Mutations in a minibinder against an Aquimarina nucleotidyltransferase family protein

The starting design is a helical minibinder of 69 residues: MSKKKENFLISLLAFLAKKSKNKFGRRFFRYLLARVKRRVKDGTLTEKSFELYIELAFEAYKFFRPSKQ

Its target is a nucleotidyltransferase family protein from Aquimarina, or possibly one domain of it: MMMLIGRVFMSNQSTNTIAHLILAAGSSSRMEVPKQLLPWGQTTLIGHAIQQSFSCKRVDTFVVLGANFDLISEEVNSFSVSVIHNTDWQKGMGGSISLGVEKISGYDPLYEAVLISLVDQPLLDASHLSLIIDKYCDTKAPIVVSGFEGKNGVPAIFSKVMFDELRSLQDDYGARYIIKNNLPNIVAVNAGDKAKDIDTKKEYEELINKEFQE

This is the structural model for those sequences.
């Protein structure tokens, strides 16, 4: 840990230039079980998200936790990832993004960009994340998004020029808010039907039976 | 942490891992059982963690019941 003029900087020992921020702070209010811990193959939804991140080049992995922190941390601690605890998770996704970008902004040298993704889109795997990363590296666009059914969203890369705006997010203002307000600055990668999220028991059962039918 | 509580939690998770009719439920409970056994062995299972595991076990059992048609 390095000290500079009253500010503590985290030394970045990695050659990776992109921080991957996996958002996992929500309470899963429409499900009885924290969706982060639902089985997915030989692991959990959050374990799967971390493994997909580890399969990508150029990224260091950060996980934002909130609801059910102690329980979900037990799963996450089996991986070599940085954990960020959002104690104000009830205020919404914007706070998780803001806190995450604030934490990664404390590294020296500064990350070039942040990749933001969710745990509830398990079909958006390392292949898709790598397409987002490659598109960013090729274009250096301020924002590279995932496109699905005429909408733009996460997983998305935001260049460091967007970090101040991301840190300013509050409450329920999520990544789509930033994307919508910056349309001239975006480049899209098609997610297709891989962007299906898990928000109910029925959705989970449909996806897991399709992917892991025995 | 009470030895009785540790044994109860292990027995509960082992029972659920065997009795759940949903194969993904059985896998989930086996996964939790392995984690709890490690925490018991390490002496790191707290009263708070015990309560959270108990609650999770019952909610997961309900979650993995067959869906209505």
């Amino acid at each position: 840990m390095m000290m500079l003029i009253g500010r503590v900087f985290m030394s970045n020992q990695s050659t990776n230039t992109i921080a991957h921020l996996i958002l996992a702070a929500g309470s899963s209010s429409r499900m009885e079980v924290p969706k982060q811990l639902l089985p997915w193959g030989q692991t959990t939804l959050i374990g799967h998200a971390i493994q997909q991140s580890f399969s990508c080049k150029r990224v260091d992995t950060f996980v934002v936790l909130g609801a059910n922190f102690d329980l979900i941390s037990e799963e996450v601690n089996s991986f070599s990832v940085s954990v960020i605890h959002n104690t104000d998770w009830q205020k919404g996704m914007g706070g998780s993004i803001s806190l995450g970008v604030e934490k990664i902004s404390g590294y020296d040298p500064l990350y070039e960009a942040v990749l933001i993704s969710l745990v509830d889109q398990p079909l958006l795997d390392a292949s898709h994340l790598s397409l987002i990363i490659d598109k960013y590296c090729d274009t250096k666009a301020p924002i590279v998004v995932s496109g699905f059914e005429g909408k733009n969203g996460v997983p998305a890369i935001f260049s460091k020029v967007m970090f101040d705006e991301l840190r300013s997010l509050q409450d329920d203002y999520g990544a789509r808010y930033i994307i919508k307000n910056n349309l001239p600055n975006i480049v899209a990668v098609n997610a297709g039907d891989k962007a299906k999220d898990i928000d109910t028991k029925k959705e989970y059962e449909e996806l897991i039976n399709k992917e892991f039918q025995e | 942490m009470s030895k009785k509580k540790e044994n109860f939690l292990i027995s509960l998770l082992a029972f659920l891992a065997k009795k759940s009719k949903n194969k993904f439920g059985r896998r989930f409970f086996r996964y939790l059982l392995a984690r709890v056994k490690r925490r018991v062995k390490d002496g790191t299972l707290t009263e708070k963690s015990f309560e959270l595991y108990i609650e999770l076990a019952f909610e997961a059992y309900k979650f993995f019941r067959p869906s209505k048609q």

All structures and binding effects here are computed rather than measured, so they may be mistaken.

The binder lays its second and third helices against the target. From helix 2, Phe24 meets target Ile208, Phe28 meets target Leu37 and Pro39, and Tyr31, Arg35 and Arg39 face the acidic patch of target Glu74 and Glu75. From helix 3, Tyr53 and Leu56 rest on target Leu71, while Phe63 and Phe64 lie along the target stretch from Met31 to Pro39. Each mutant carries one new binder mutation, made in the best design so far and compared with it.

1. Problem: Binder Lys62, in helix 3, just brushes target Lys201. What does Lys62Ser do? Solution: Predicted affinity stays about the same, and the mutation is not kept. Ser62 and the backbone of binder Phe63 both gain hydrogen bonds to target Glu32. These may do little more than replace bonds to water.

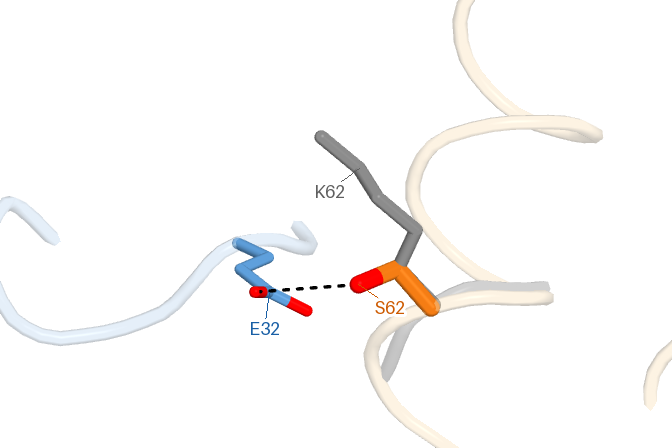
Lys62Ser is shown beside target Glu32, with the old side chain in gray, the new one in orange and the target residue in blue. Only one of the repeated predictions is pictured each time, with dashes for its possible hydrogen bonds; a bond that most other predictions lack is treated as absent in the text.

2. Problem: Binder Ser49, in helix 3, makes glancing contact with target Glu74. How does Ser49Leu fare? Solution: The mutant is predicted to bind more tightly and becomes the best design so far. Leucine touches Glu74 just as lightly, so the contacts do not explain the gain. One possibility is that leucine, which favors helices more than serine does, steadies the binder's fold.

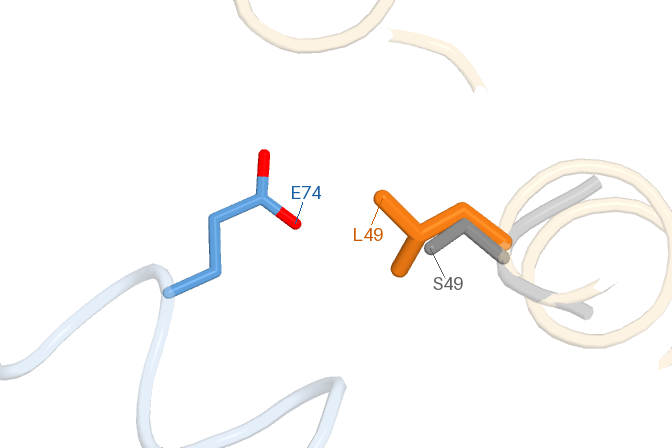
Ser49Leu is shown with target Glu74.

3. Problem: Binder Phe24, in helix 2, rests against target Ile208. What follows from enlarging its ring with Phe24Trp? Solution: Predicted affinity rises sharply, and Trp24 is carried forward. It keeps the Ile208 contact, reaches target Pro39, Gly41 and Phe212, and hydrogen bonds to target Asn209. Nearby, binder Tyr31 shifts its packing from target Thr44 toward Glu75, and binder Phe28 loses contact with target Val33. The broad indole probably suits this site because it spans a target loop and helix while offering an NH that phenylalanine lacks.

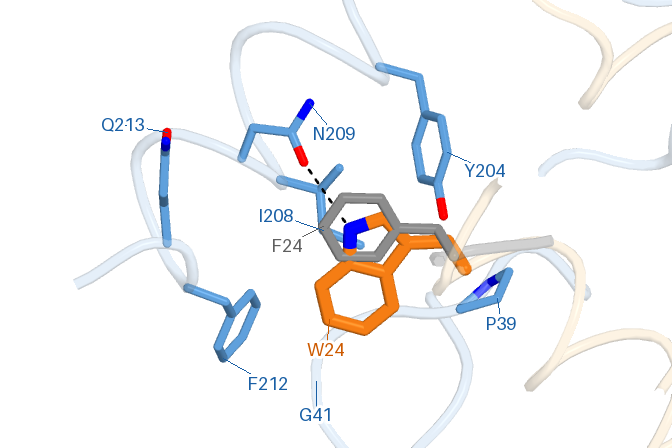
Phe24Trp is shown among target Pro39, Gly41, Ile208, Asn209 and Phe212.

4. Problem: Binder Arg35, in helix 2, lies against target Glu74 and forms a salt bridge with Glu75. What is the effect of Arg35Phe? Solution: It is predicted to be harmless but no improvement, so arginine stays. The ring packs against both glutamates without the salt bridge. Binder Tyr31 leaves Glu75 for target Pro39 and Thr43, and binder Lys48 loses its salt bridge to target Asp70. New packing may roughly offset the lost charge pairs.

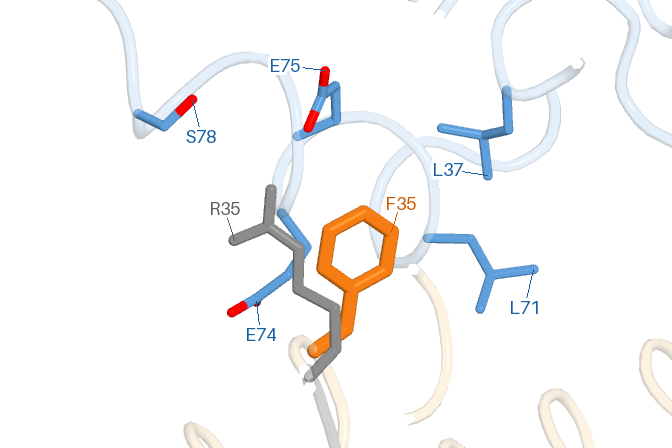
Arg35Phe is shown with target Leu37, Leu71, Glu74, Glu75 and Ser78.

5. Problem: Binder Ala60, in helix 3, only grazes target Val33. What happens with Ala60His? Solution: The mutation is predicted to destabilize the complex greatly and is dropped. Histidine packs against Val33, and binder Leu56 gains contact with target Pro34, so the contacts alone do not account for the loss. A bulky, polar ring may be costly to bury where a methyl group fits.

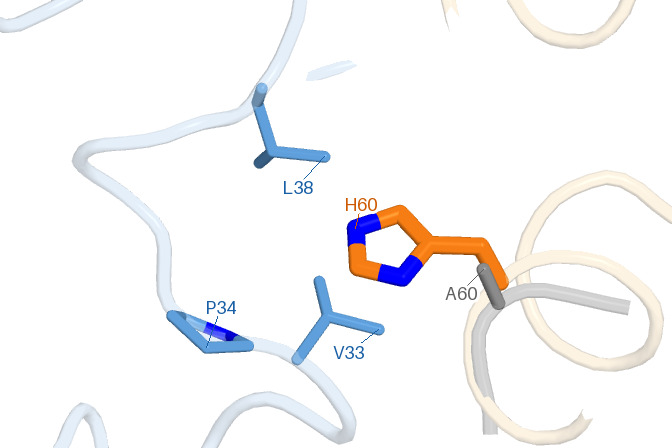
Ala60His is shown with target Val33, Pro34 and Leu38.

6. Problem: Binder Phe64, at the end of helix 3, lightly touches target Leu38, Pro39 and Tyr204. How does Phe64Ile compare? Solution: This mutant is predicted to bind much more weakly, and Phe64 is retained. The mutant cannot be placed reliably on the target, so its contacts are unknown. Perhaps the flat ring supports the surrounding packing in a way that shorter, branched isoleucine cannot.

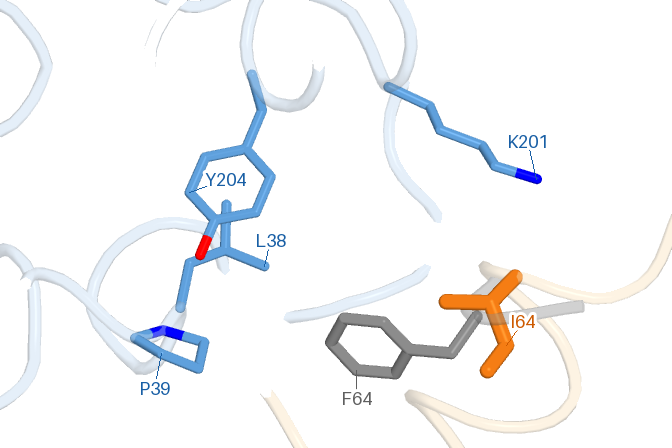
Phe64Ile is shown with target Leu38, Pro39, Lys201 and Tyr204.

7. Problem: Binder Phe28, in helix 2, sits against target Leu37 and Pro39. What does Phe28Gln do? Solution: Predicted affinity falls steeply, so phenylalanine stays. Glutamine still touches Pro39 and makes a hydrogen bond to the backbone of Leu37. That bond apparently cannot repay the loss of an aromatic ring on this nonpolar patch.

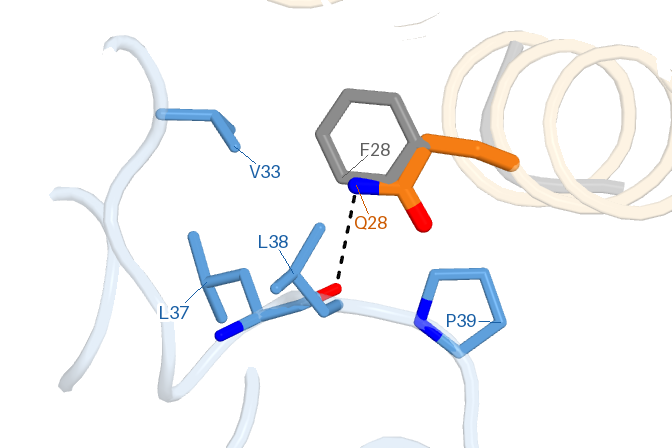
Phe28Gln is shown with target Val33, Leu37, Leu38 and Pro39.

8. Problem: Binder Phe63, in helix 3, nestles among target Met31, Val33, Leu38, Lys201 and Tyr204, and its backbone hydrogen bonds to Lys201. What comes of Phe63Gln? Solution: It is predicted to be very harmful and is discarded. No dependable binding arrangement emerges. The likely reason is that a polar amide is a poor filling for a largely hydrophobic pocket.

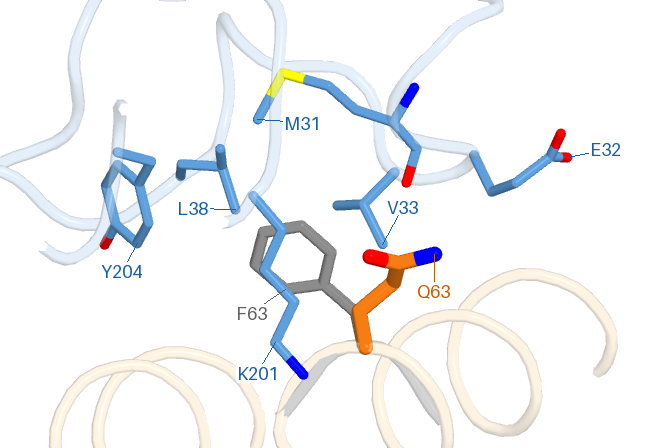
Phe63Gln, laid onto the earlier design's pose, is shown with target Met31, Val33, Leu38, Lys201 and Tyr204.

9. Problem: Phe63Tyr adds a hydroxyl to the same binder ring, amid the same target residues. How does it fare? Solution: Much weaker binding is predicted, and Phe63 remains. Tyrosine keeps the old contacts and adds target Glu32. Binder Arg39 gains packing with target Glu74, but the backbone of binder Arg65 loses its hydrogen bond to target Lys201. The pocket seems to resist a polar group even on an aromatic ring, and the extra length may disturb the adjoining binder loop.

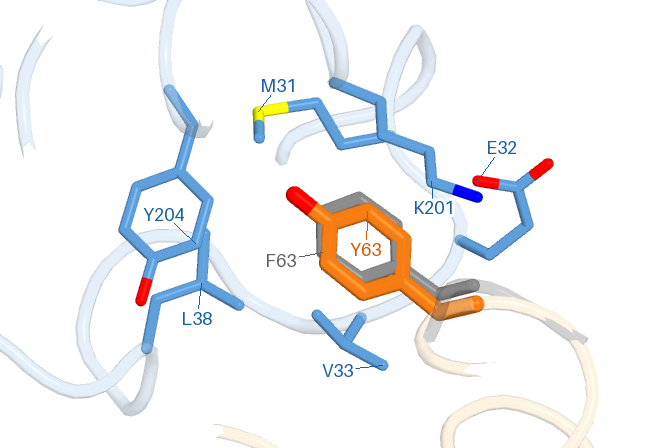
Phe63Tyr is shown with target Met31, Glu32, Val33, Leu38, Lys201 and Tyr204.

10. Problem: Binder Leu56, in helix 3, leans on target Leu71. What is the effect of Leu56Glu? Solution: Predicted affinity falls a long way, and leucine is kept. How the mutant would sit on the target is uncertain. Glutamate probably spoils a hydrophobic contact by bringing in a charge that needs water or a partner.

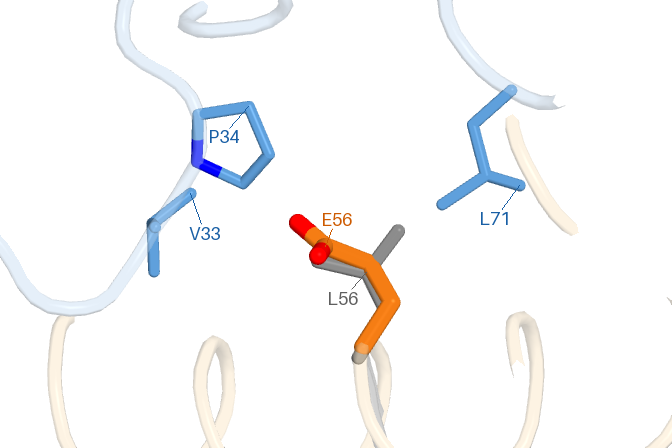
Leu56Glu is shown with target Val33, Pro34 and Leu71.

11. Problem: Binder Trp24 touches target Pro39, Gly41, Ile208 and Phe212 and hydrogen bonds to Asn209. What happens with Trp24Met? Solution: The mutant is predicted to bind more weakly, so tryptophan stays. Methionine retains only Ile208, although binder Phe28, Tyr31 and Leu49 gain packing with target Val33, Thr44 and Glu74, respectively. Like the original phenylalanine, it is hydrophobic but appears to lack the breadth and hydrogen bond donor this site rewards.

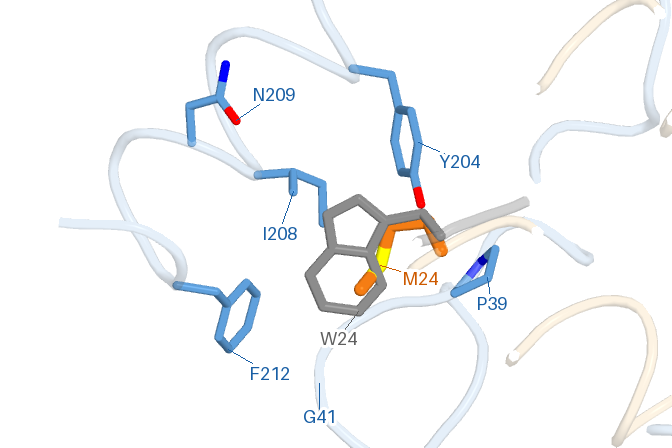
Trp24Met is shown among target Pro39, Gly41, Ile208, Asn209 and Phe212.

12. Problem: Binder Arg27, in helix 2, hydrogen bonds to the backbone of target Gly41. What does Arg27Pro do? Solution: It is predicted to destabilize the complex and is not adopted. Proline makes no lasting contact with the target. Both the lost bond and proline's tendency to disrupt helices could contribute, and this mutant cannot separate them.

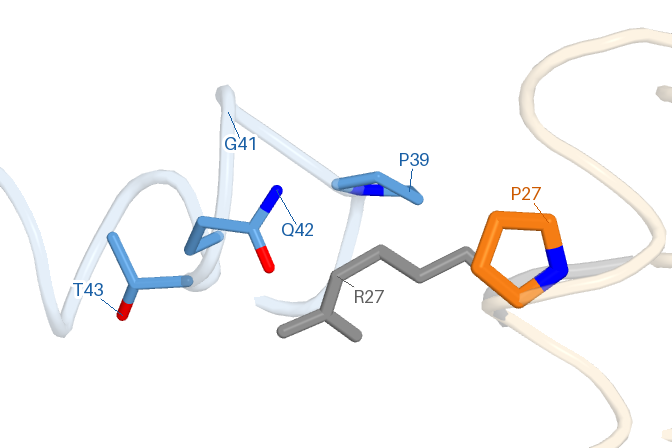
Arg27Pro is shown with target Pro39, Gly41, Gln42 and Thr43.

13. Problem: Binder Phe63 still occupies the pocket of target Met31, Val33, Leu38, Lys201 and Tyr204. What follows when Phe63Asp puts an acid near that lysine? Solution: Predicted affinity falls sharply, and the mutation is dropped. The modelled placement is too uncertain to read contacts from. As with glutamine and tyrosine, polarity probably suits the pocket poorly, and aspartate also fills far less of it than phenylalanine.

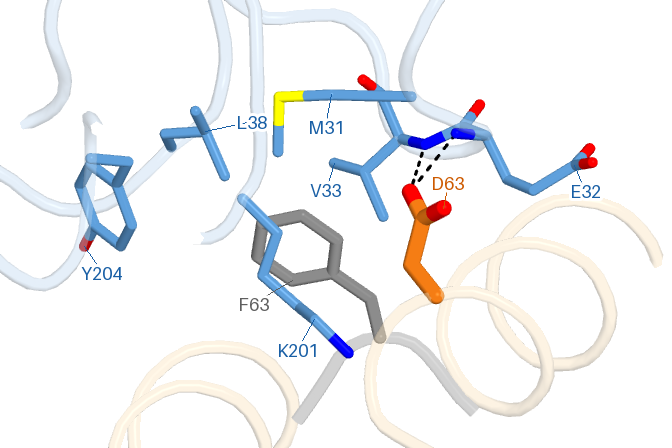
Phe63Asp is shown with target Met31, Val33, Leu38, Lys201 and Tyr204.

14. Problem: Binder Arg38, in helix 2, forms a salt bridge with target Glu74. How does Arg38Tyr compare? Solution: Predicted affinity hardly moves, and the best design so far is unchanged. Tyrosine has no consistent contact with the target. The salt bridge may be dispensable because other binder arginines already face this acidic patch.

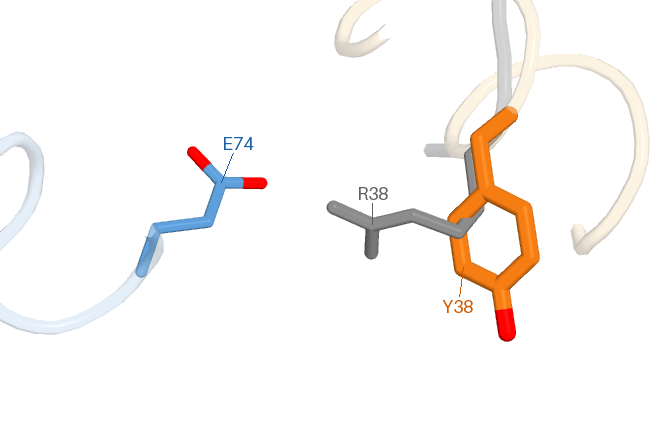
Arg38Tyr is shown with target Glu74.

15. Problem: Binder Tyr31, in helix 2, both packs against and hydrogen bonds to target Glu75. What comes of Tyr31Arg? Solution: The mutation is predicted to be helpful and is carried forward. Arginine forms a salt bridge with Glu75, lies along target Thr43 and Thr44, and hydrogen bonds to the backbone of target Gln42. Binder Phe28 also regains target Val33. A long, positive side chain likely fits because it can engage both the acid and the polar loop.

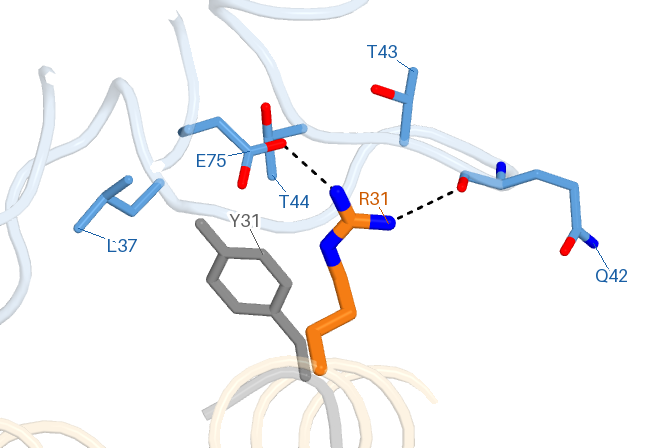
Tyr31Arg is shown with target Leu37, Gln42, Thr43, Thr44 and Glu75.

16. Problem: Binder Lys23, in helix 2, skims target Phe212 and Glu214. What is the effect of Lys23Trp? Solution: Weaker binding is predicted, so lysine stays. Tryptophan does not settle against the target, though binder Arg27 gains a hydrogen bond to target Gln42. The mutation may give up a loose attraction to Glu214 while leaving a large ring without a partner.

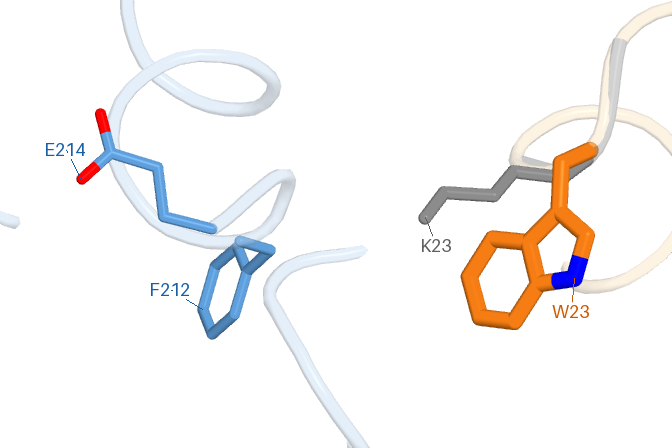
Lys23Trp is shown with target Phe212 and Glu214.

17. Problem: Binder Lys19, in helix 1, has no regular contact with the target. What does reversing its charge with Lys19Asp do? Solution: The change is predicted to be harmless, with no clear gain, and is not kept. Aspartate also stays clear of the target, which presumably explains why the charge matters little.

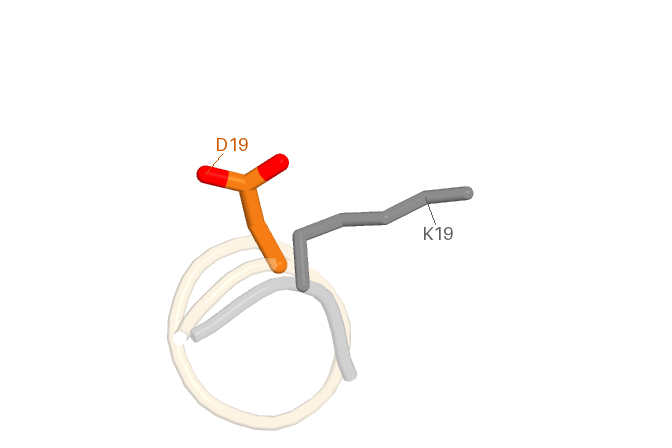
Lys19Asp is shown with no target residue close enough to be drawn.

The best design overall combines Ser49Leu, Phe24Trp and Tyr31Arg. Its interface is modelled with confidence, and it is predicted to bind much more tightly than the starting design.

Its sequence is: MSKKKENFLISLLAFLAKKSKNKWGRRFFRRLLARVKRRVKDGTLTEKLFELYIELAFEAYKFFRPSKQ

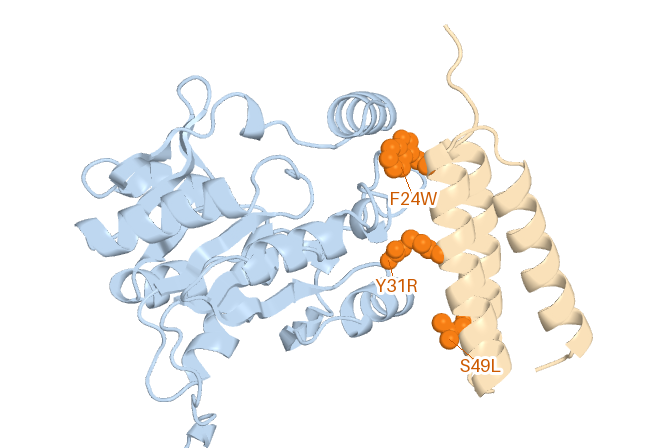
The whole final complex is shown with the target in pale blue, the binder in pale orange and the side chains that differ from the start as orange spheres.

Against this target, the predictions favor a hydrophobic core made of binder Phe28, Leu56, Phe63 and Phe64, with small Ala60 alongside. They favor tryptophan at binder position 24, where it can link the target's Pro39 loop to the helix bearing Ile208 and Asn209. On the polar side, they favor arginine at binder positions 27 and 31, both bonding to the target's loop backbone and the latter also pairing with target Glu75. Leucine is preferred to serine at binder position 49, for reasons the contacts leave open.

Binder positions 19, 35, 38 and 62 each tolerate the one substitution tried. The predictions argue against polar or charged replacements in the core, even tyrosine at binder position 63, and against histidine at 60, isoleucine at 64, proline at 27, tryptophan at 23 and smaller side chains at 24.